A minibinder against a MarR family regulator

The starting design is a 64-residue minibinder, with two helices and a leading loop that lie against a MarR family winged helix-turn-helix transcriptional regulator from Phyllobacteriaceae. All structures and outcomes here are unverified computer predictions, not measurements.

Target sequence: MENQLGQLSKAIAFLAEFRKLDSEMQMQTALIFLLIAKDEGCSVRDLEQLTGLTSASCSRNVAALSDVGRKGNPGHNLVAVKVDADDRRQRNLFLTTKGRAVLASALEGFRNAD

Starting binder: SRRDPDRYTLRELLELAEEYARLARSRSSSEGEDSEEAREARAAAEALLLMVRVVEELDREERQ

The two are predicted to dock like this:
Amino acid sequence: MENQLGQLSKAIAFLAEFRKLDSEMQMQTALIFLLIAKDEGCSVRDLEQLTGLTSASCSRNVAALSDVGRKGNPGHNLVAVKVDADDRRQRNLFLTTKGRAVLASALEGFRNAD
Amino acid sequence: SRRDPDRYTLRELLELAEEYARLARSRSSSEGEDSEEAREARAAAEALLLMVRVVEELDREERQ
Repeated sequence: MENQLGQLSKAIAFLAEFRKLDSEMQMQTALIFLLIAKDEGCSVRDLEQLTGLTSASCSRNVAALSDVGRKGNPGHNLVAVKVDADDRRQRNLFLTTKGRAVLASALEGFRNAD
Repeated sequence: SRRDPDRYTLRELLELAEEYARLARSRSSSEGEDSEEAREARAAAEALLLMVRVVEELDREERQ
């Protein structure tokens, strides 16, 4: 179907921005970024509920997206972790300035693909 | 099994999706759709289409 091929072209154009950052990025890492973008202020616990991933897995993906990184790999600095104003033990997730720029570039690629 | 589309790297996902597009163009009939490679390529394409749907929701929110 030509419509499905057109949608795949849009997906390829969108993901090109993420592939520039890390050609080995897992889909779950990109998905977690998108979920944070969709609901800034969410917590790791929210991500666990949305994805069904373990706490450890969500934390590793958030670390990869943040400025912390993972063992042997620097972080992408797309996500910032902030202490909740009402509960100092809770960490809430937001896009960084770089994260917003990456999202905007990816959306522009998505919109312009045909 | 281990080939859950959510666990592919983006490179792997894009390679499989490109293969699906190639197969769809060269096989307008139903033949060859049952191969393991065709199934993996279809699963990768379906995962990408799901991500497109999420992106469309984000795009709509930003336009408001």

The binder's loop and the start of its first helix form backbone hydrogen bonds with the target's Met25, Met27 and Gln28. Its second helix covers a largely hydrophobic surface that includes the target's Leu8, Ala11, Phe14 and Phe110. Each mutant is built on the best design so far, called the template, and compared with it.

The binder's Asp6 makes a backbone hydrogen bond to the target's Gln28, while Leu10 rests against the target's Leu15, Met25, Met27 and Ala30. Do D6G and L10I leave binding intact? Yes, and they greatly improve predicted binding, so this mutant becomes the template. Gly6 adds a backbone bond to the target's Met27, and Ile10 trades the target's Met27 and Ala30 for Arg19 and a backbone bond to Ser23. Glycine's flexibility may help the backbones pair, though either change could be responsible.

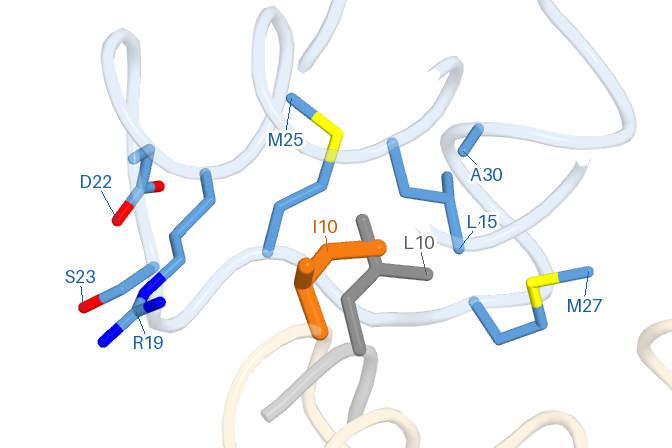
L10I near the target's Leu15, Arg19 and Met25, with the old side chain gray, the new one orange and target residues blue. Only one of the repeated predictions is pictured each time, with dashes for its possible hydrogen bonds; some don't hold up in repeat predictions, and the text doesn't count them.

Thr9, in the binder's loop, leans on the target's Glu24. Does T9Y bring about stronger binding? No, predicted binding weakens sharply, and no reliable bound arrangement emerges. An aromatic ring may be too bulky where the backbones run so close.

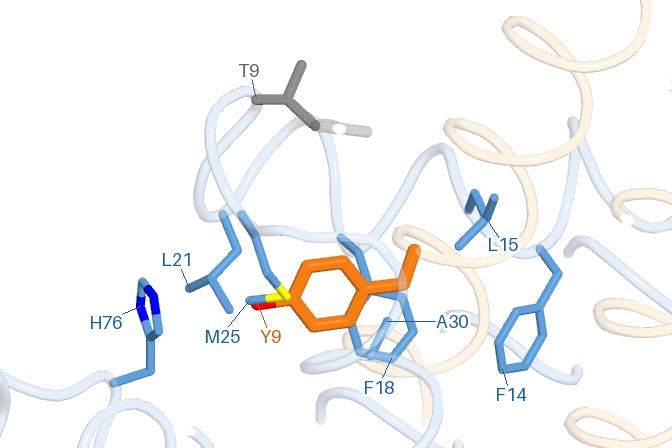
T9Y laid onto the template's pose, with the target's Phe14, Phe18 and Met25.

The binder's Ile10 sits against the target's Leu15, Arg19 and Met25, and Leu48 in the second helix covers the target's Leu8 and Ala11. Is I10F with L48A an upgrade? No, it is a large predicted downgrade, with no convincing placement on the target. Phenylalanine could crowd one site, or alanine could leave a hollow at the other.

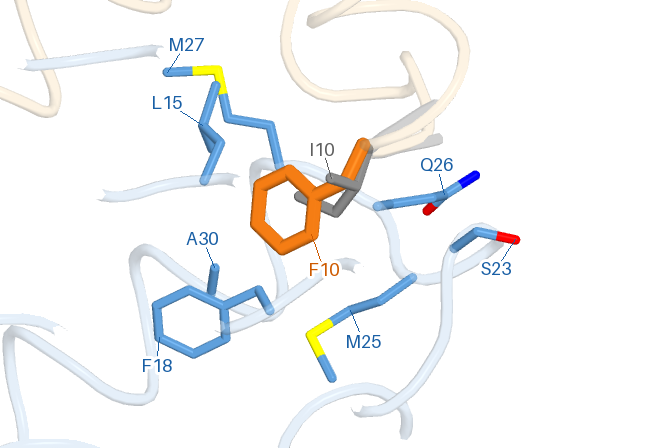
I10F among the target's Leu15, Phe18, Met25 and Met27.

Pro5, in the binder's loop, only grazes the target's Met27. Were the binder to carry P5M, how would it fare? Likely better, and this mutant becomes the template. Met5 also just grazes that residue, while Ile10 shifts from the target's Arg19 to Met27. The contacts offer no clear explanation, though removing proline may free the loop to settle.

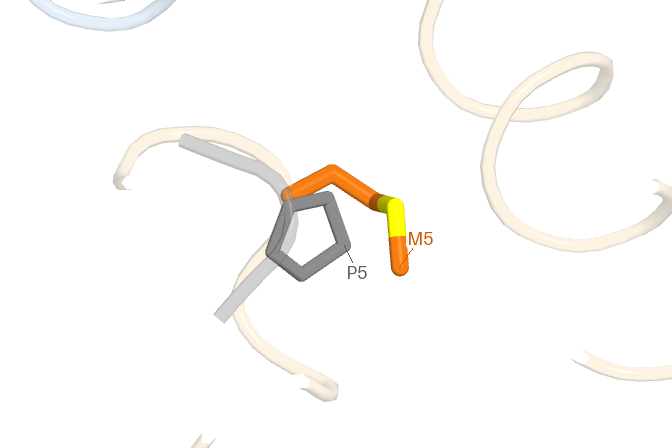
P5M, with no target residue near enough to be drawn.

Val52, in the binder's second helix, touches the target's Gln7, Ala11 and Phe110. Is V52T better, worse or the same for binding? Worse, by prediction. Thr52 loses the target's Ala11, and the binder's neighboring Met51 loses Phe14. Threonine is close to valine in shape, so its hydroxyl probably suits this greasy patch poorly.

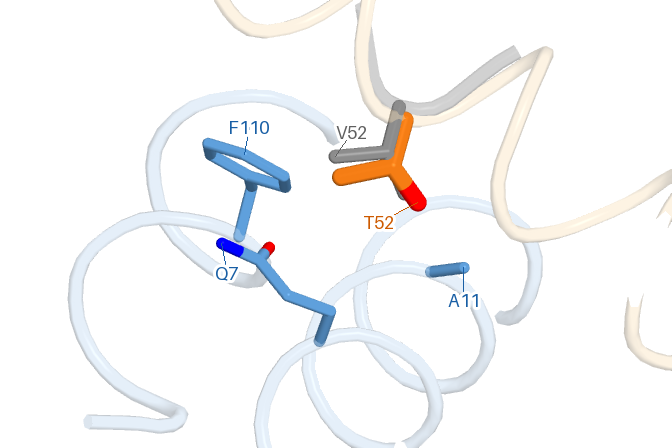
V52T beside the target's Gln7, Ala11 and Phe110.

The binder's Ile10 now contacts the target's Leu15, Phe18, Met25 and Met27, and Asp59 forms a salt bridge with the target's Arg111. Could I10L and D59E cost the binder some grip? Yes, the modelled grip loosens. Glu59 keeps the bridge and Leu10 touches more of the target, but the binder's Met51 leaves the target's Ala11 and Phe14. Either change may disturb how the helices sit.

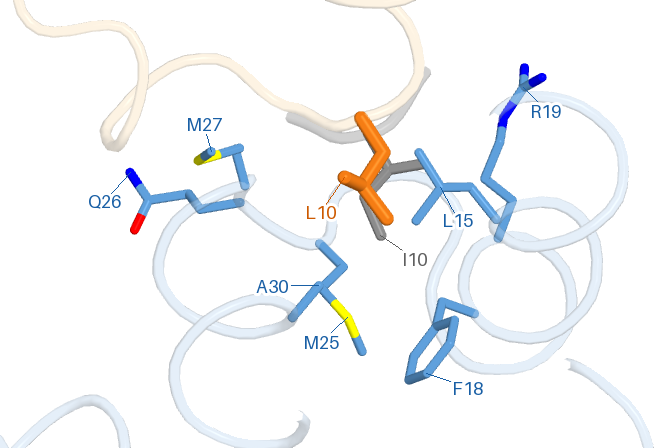
I10L near the target's Leu15, Phe18, Met25 and Met27.

Glu18, in the binder's first helix, brushes the target's Ile12, and Glu56 in the second lies against the target's Phe110. Do E18D and E56K leave binding intact? Yes, predicted binding is essentially untouched, and the template stays. Both new residues keep those contacts, which suggests that the charge at position 56 matters little.

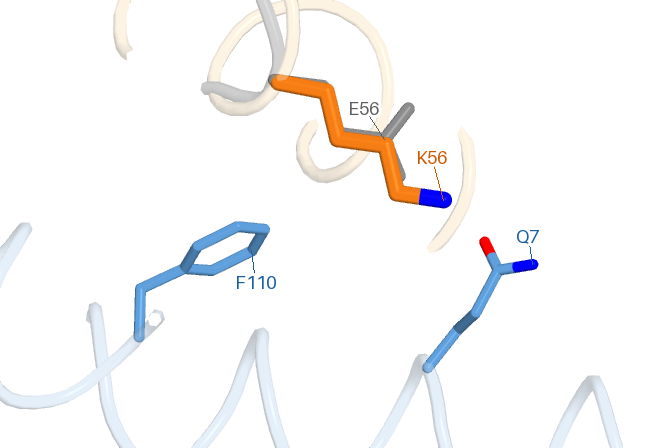
E56K beside the target's Gln7 and Phe110.

The binder's Leu13, in the first helix, meets the target's Met27, and Leu48 meets the target's Leu8. Do L13F and L48Q bring about stronger binding? No, predicted binding is far weaker, and the model cannot dock the mutant with confidence. Added bulk at 13 or a polar amide among hydrophobic neighbors at 48 could be the cause.

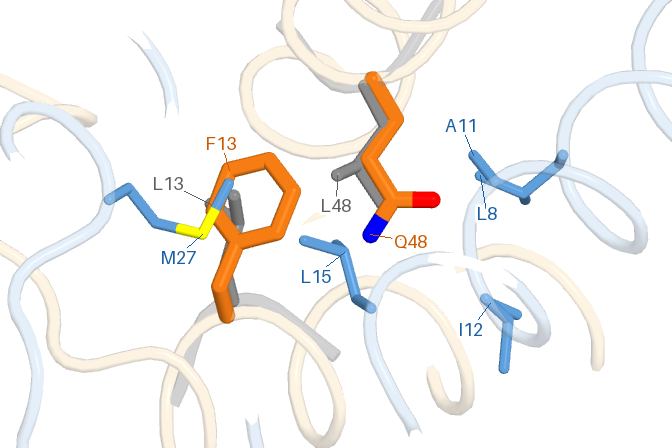
L48Q and L13F with the target's Leu8, Ala11, Leu15 and Met27.

The binder's Thr9 lies on the target's Glu24, while Arg63 at its far end is near the target's like-charged Arg111. Is T9Y with R63E an upgrade? No, it is a steep predicted downgrade without a dependable pose. T9Y had this effect alone, so tyrosine is the likely cause, and reversing the charge at 63 does not rescue it.

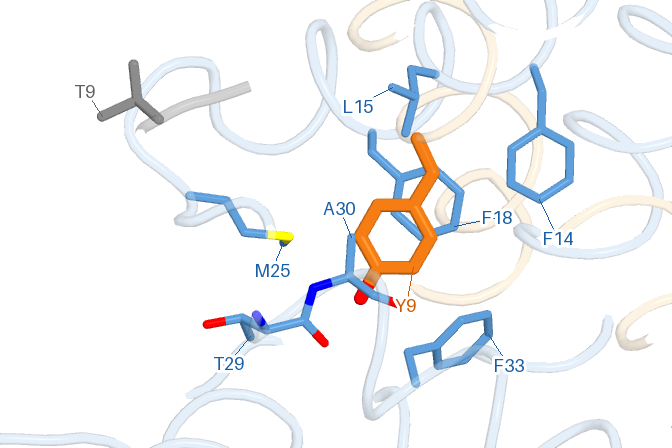
T9Y laid onto the template's pose, with the target's Phe18, Met25 and Phe33.

Arg7, in the binder's loop, has a backbone hydrogen bond with the target's Gln26, and Ala24 in the first helix skims the target's Leu5. Were the binder to carry R7H and A24R, how would it fare? Likely worse. His7 keeps the bond, and Arg24 lightly touches the target's Met1 and Gln4. These contacts do not explain the decline.

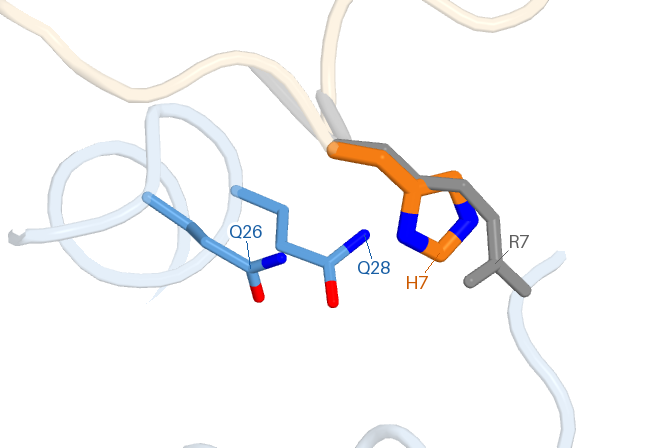
R7H next to the target's Gln26 and Gln28.

The binder's Thr9 contacts the target's Glu24, and Leu49 in the second helix covers the target's Gln4, Gln7 and Leu8. Is T9Q with L49T better, worse or the same? Much worse, in the model. Gln9 still meets Glu24, but the binder's Arg11 loses its salt bridge to that residue. Thr49 scarcely reaches the target, and Met51 leaves the target's Ala11 and Phe14. Either weakened region could account for the drop.

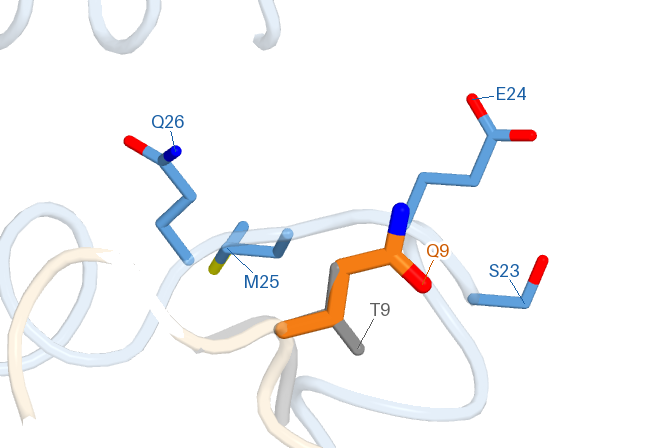
T9Q along the target's Ser23, Glu24, Met25 and Gln26.

Arg11, in the binder's first helix, touches the target's Arg19 and pairs with its Glu24. Could R11E cost the binder some grip? Yes, the predicted grip loosens drastically, leaving no trustworthy pose. The reversal probably turns attraction to Glu24 into repulsion.

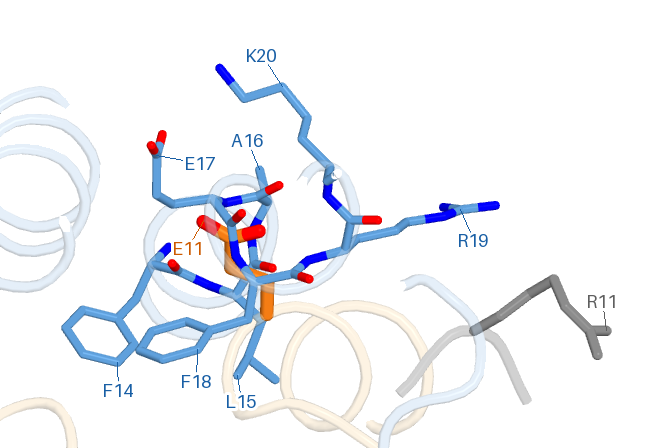
R11E laid onto the template's pose, with the target's Glu17, Phe18 and Arg19.

The binder's Arg63 holds a positive charge near the target's Arg111. Does R63S leave binding intact? Yes, predicted binding is about the same, and the template stays. Ser63 makes no lasting contact with the target, so the repulsion it removes was probably minor.

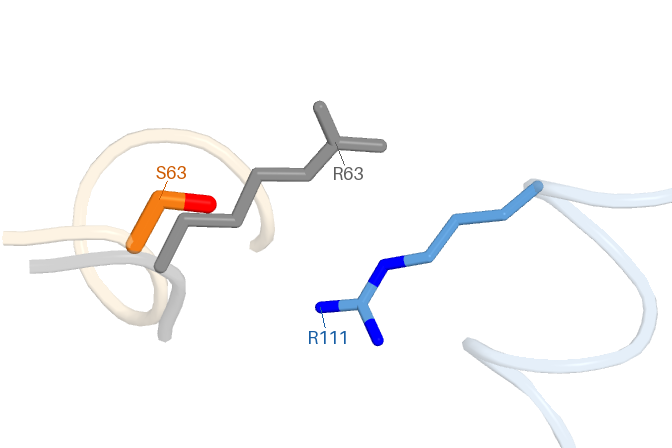
R63S near the target's Arg111.

Ala21, in the binder's first helix, hardly touches the target's Leu5, while Val52 sits on the target's Gln7, Ala11 and Phe110. Do A21E and V52L bring about stronger binding? Yes, stronger binding is predicted, and this mutant becomes the template. Glu21 reaches the target's Leu8, and Leu52 adds the target's Lys10 to valine's contacts. Both longer side chains may fill space, though their contributions cannot be separated.

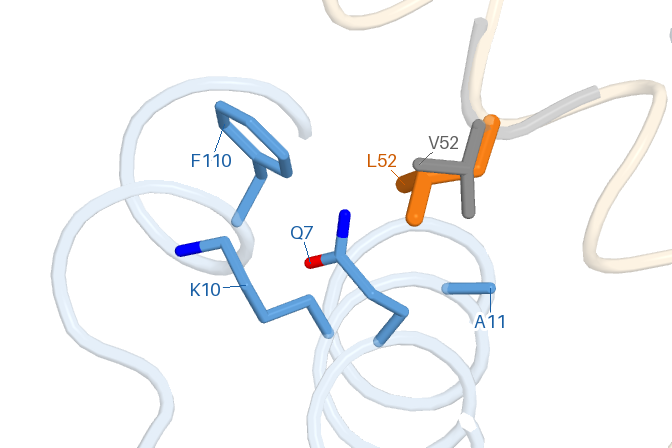
V52L among the target's Gln7, Lys10, Ala11 and Phe110.

Leu58, late in the binder's second helix, lies against the target's Leu34, Ala37 and Lys38. Is L58I an upgrade? No, more of a predicted sidegrade, so the template stays. Ile58 loses the target's Ala37 and Met51 loses Ala11 and Phe14, but the binder's Val54 gains the target's Leu34 and Leu35, perhaps compensating.

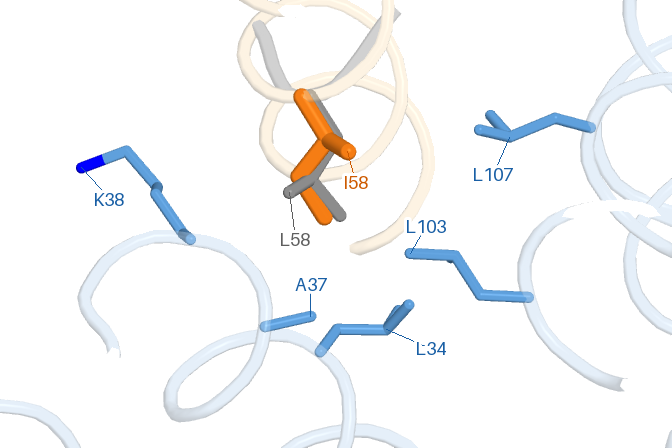
L58I beside the target's Leu34, Ala37 and Lys38.

The binder's Leu13 rests on the target's Met27. Were the binder to carry L13A, how would it fare? Likely worse. Ala13 still touches Met27, but the binder's Gly6 and Arg7 lose their backbone bonds to the target, and Met5 bonds to the target's Gln28 instead. Leucine's size may help hold the loop in register.

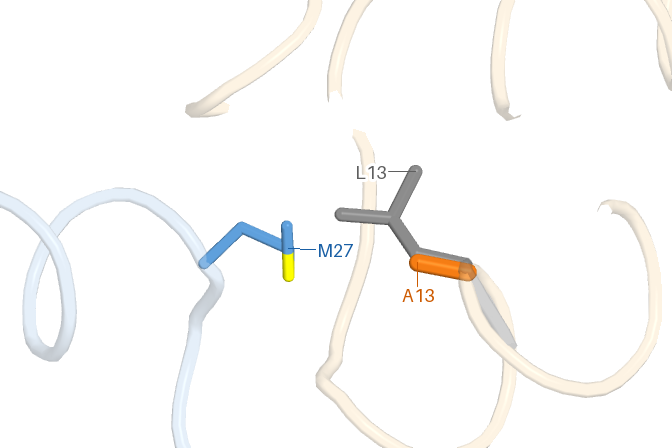
L13A next to the target's Met27.

The best design carries P5M, D6G, L10I, A21E and V52L, and is predicted to bind far better than the starting design, with a confidently modelled interface.

Final binder: SRRDMGRYTIRELLELAEEYERLARSRSSSEGEDSEEAREARAAAEALLLMLRVVEELDREERQ

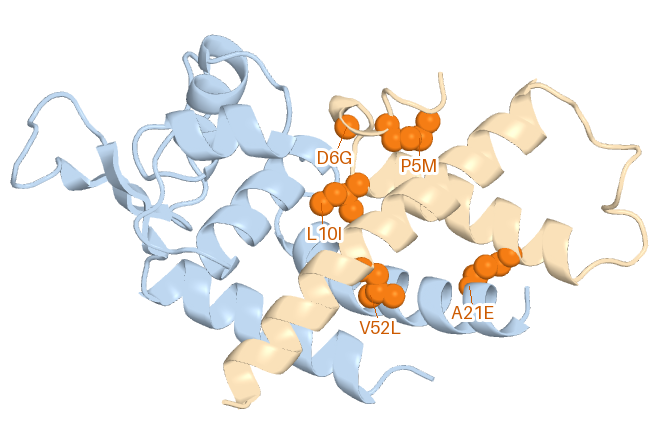
The whole final complex, with the target pale blue, the binder pale orange and the changed side chains as orange spheres.

The predictions favor a binder whose loop pairs backbone to backbone with the target's Met25 to Gln28 stretch. On the binder, that means Met5 over proline, Gly6 together with Ile10, a compact Thr9 and a full-sized Leu13, with a positive Arg11 facing the target's Glu24. Along the second helix they favor hydrophobic side chains at 48, 49, 51, 52 and 55, covering the target's Leu8, Ala11, Phe14 and Phe110, with Leu52 doing well alongside Glu21. Position 58 accepts leucine or isoleucine, and 56 and 63 appear tolerant.

They argue against tyrosine at 9, a negative charge at 11, alanine at 13 and threonine at 52. Phenylalanine at 10 or 13, and small or polar residues at 48 or 49, are also suspect, although these appear only alongside other changes.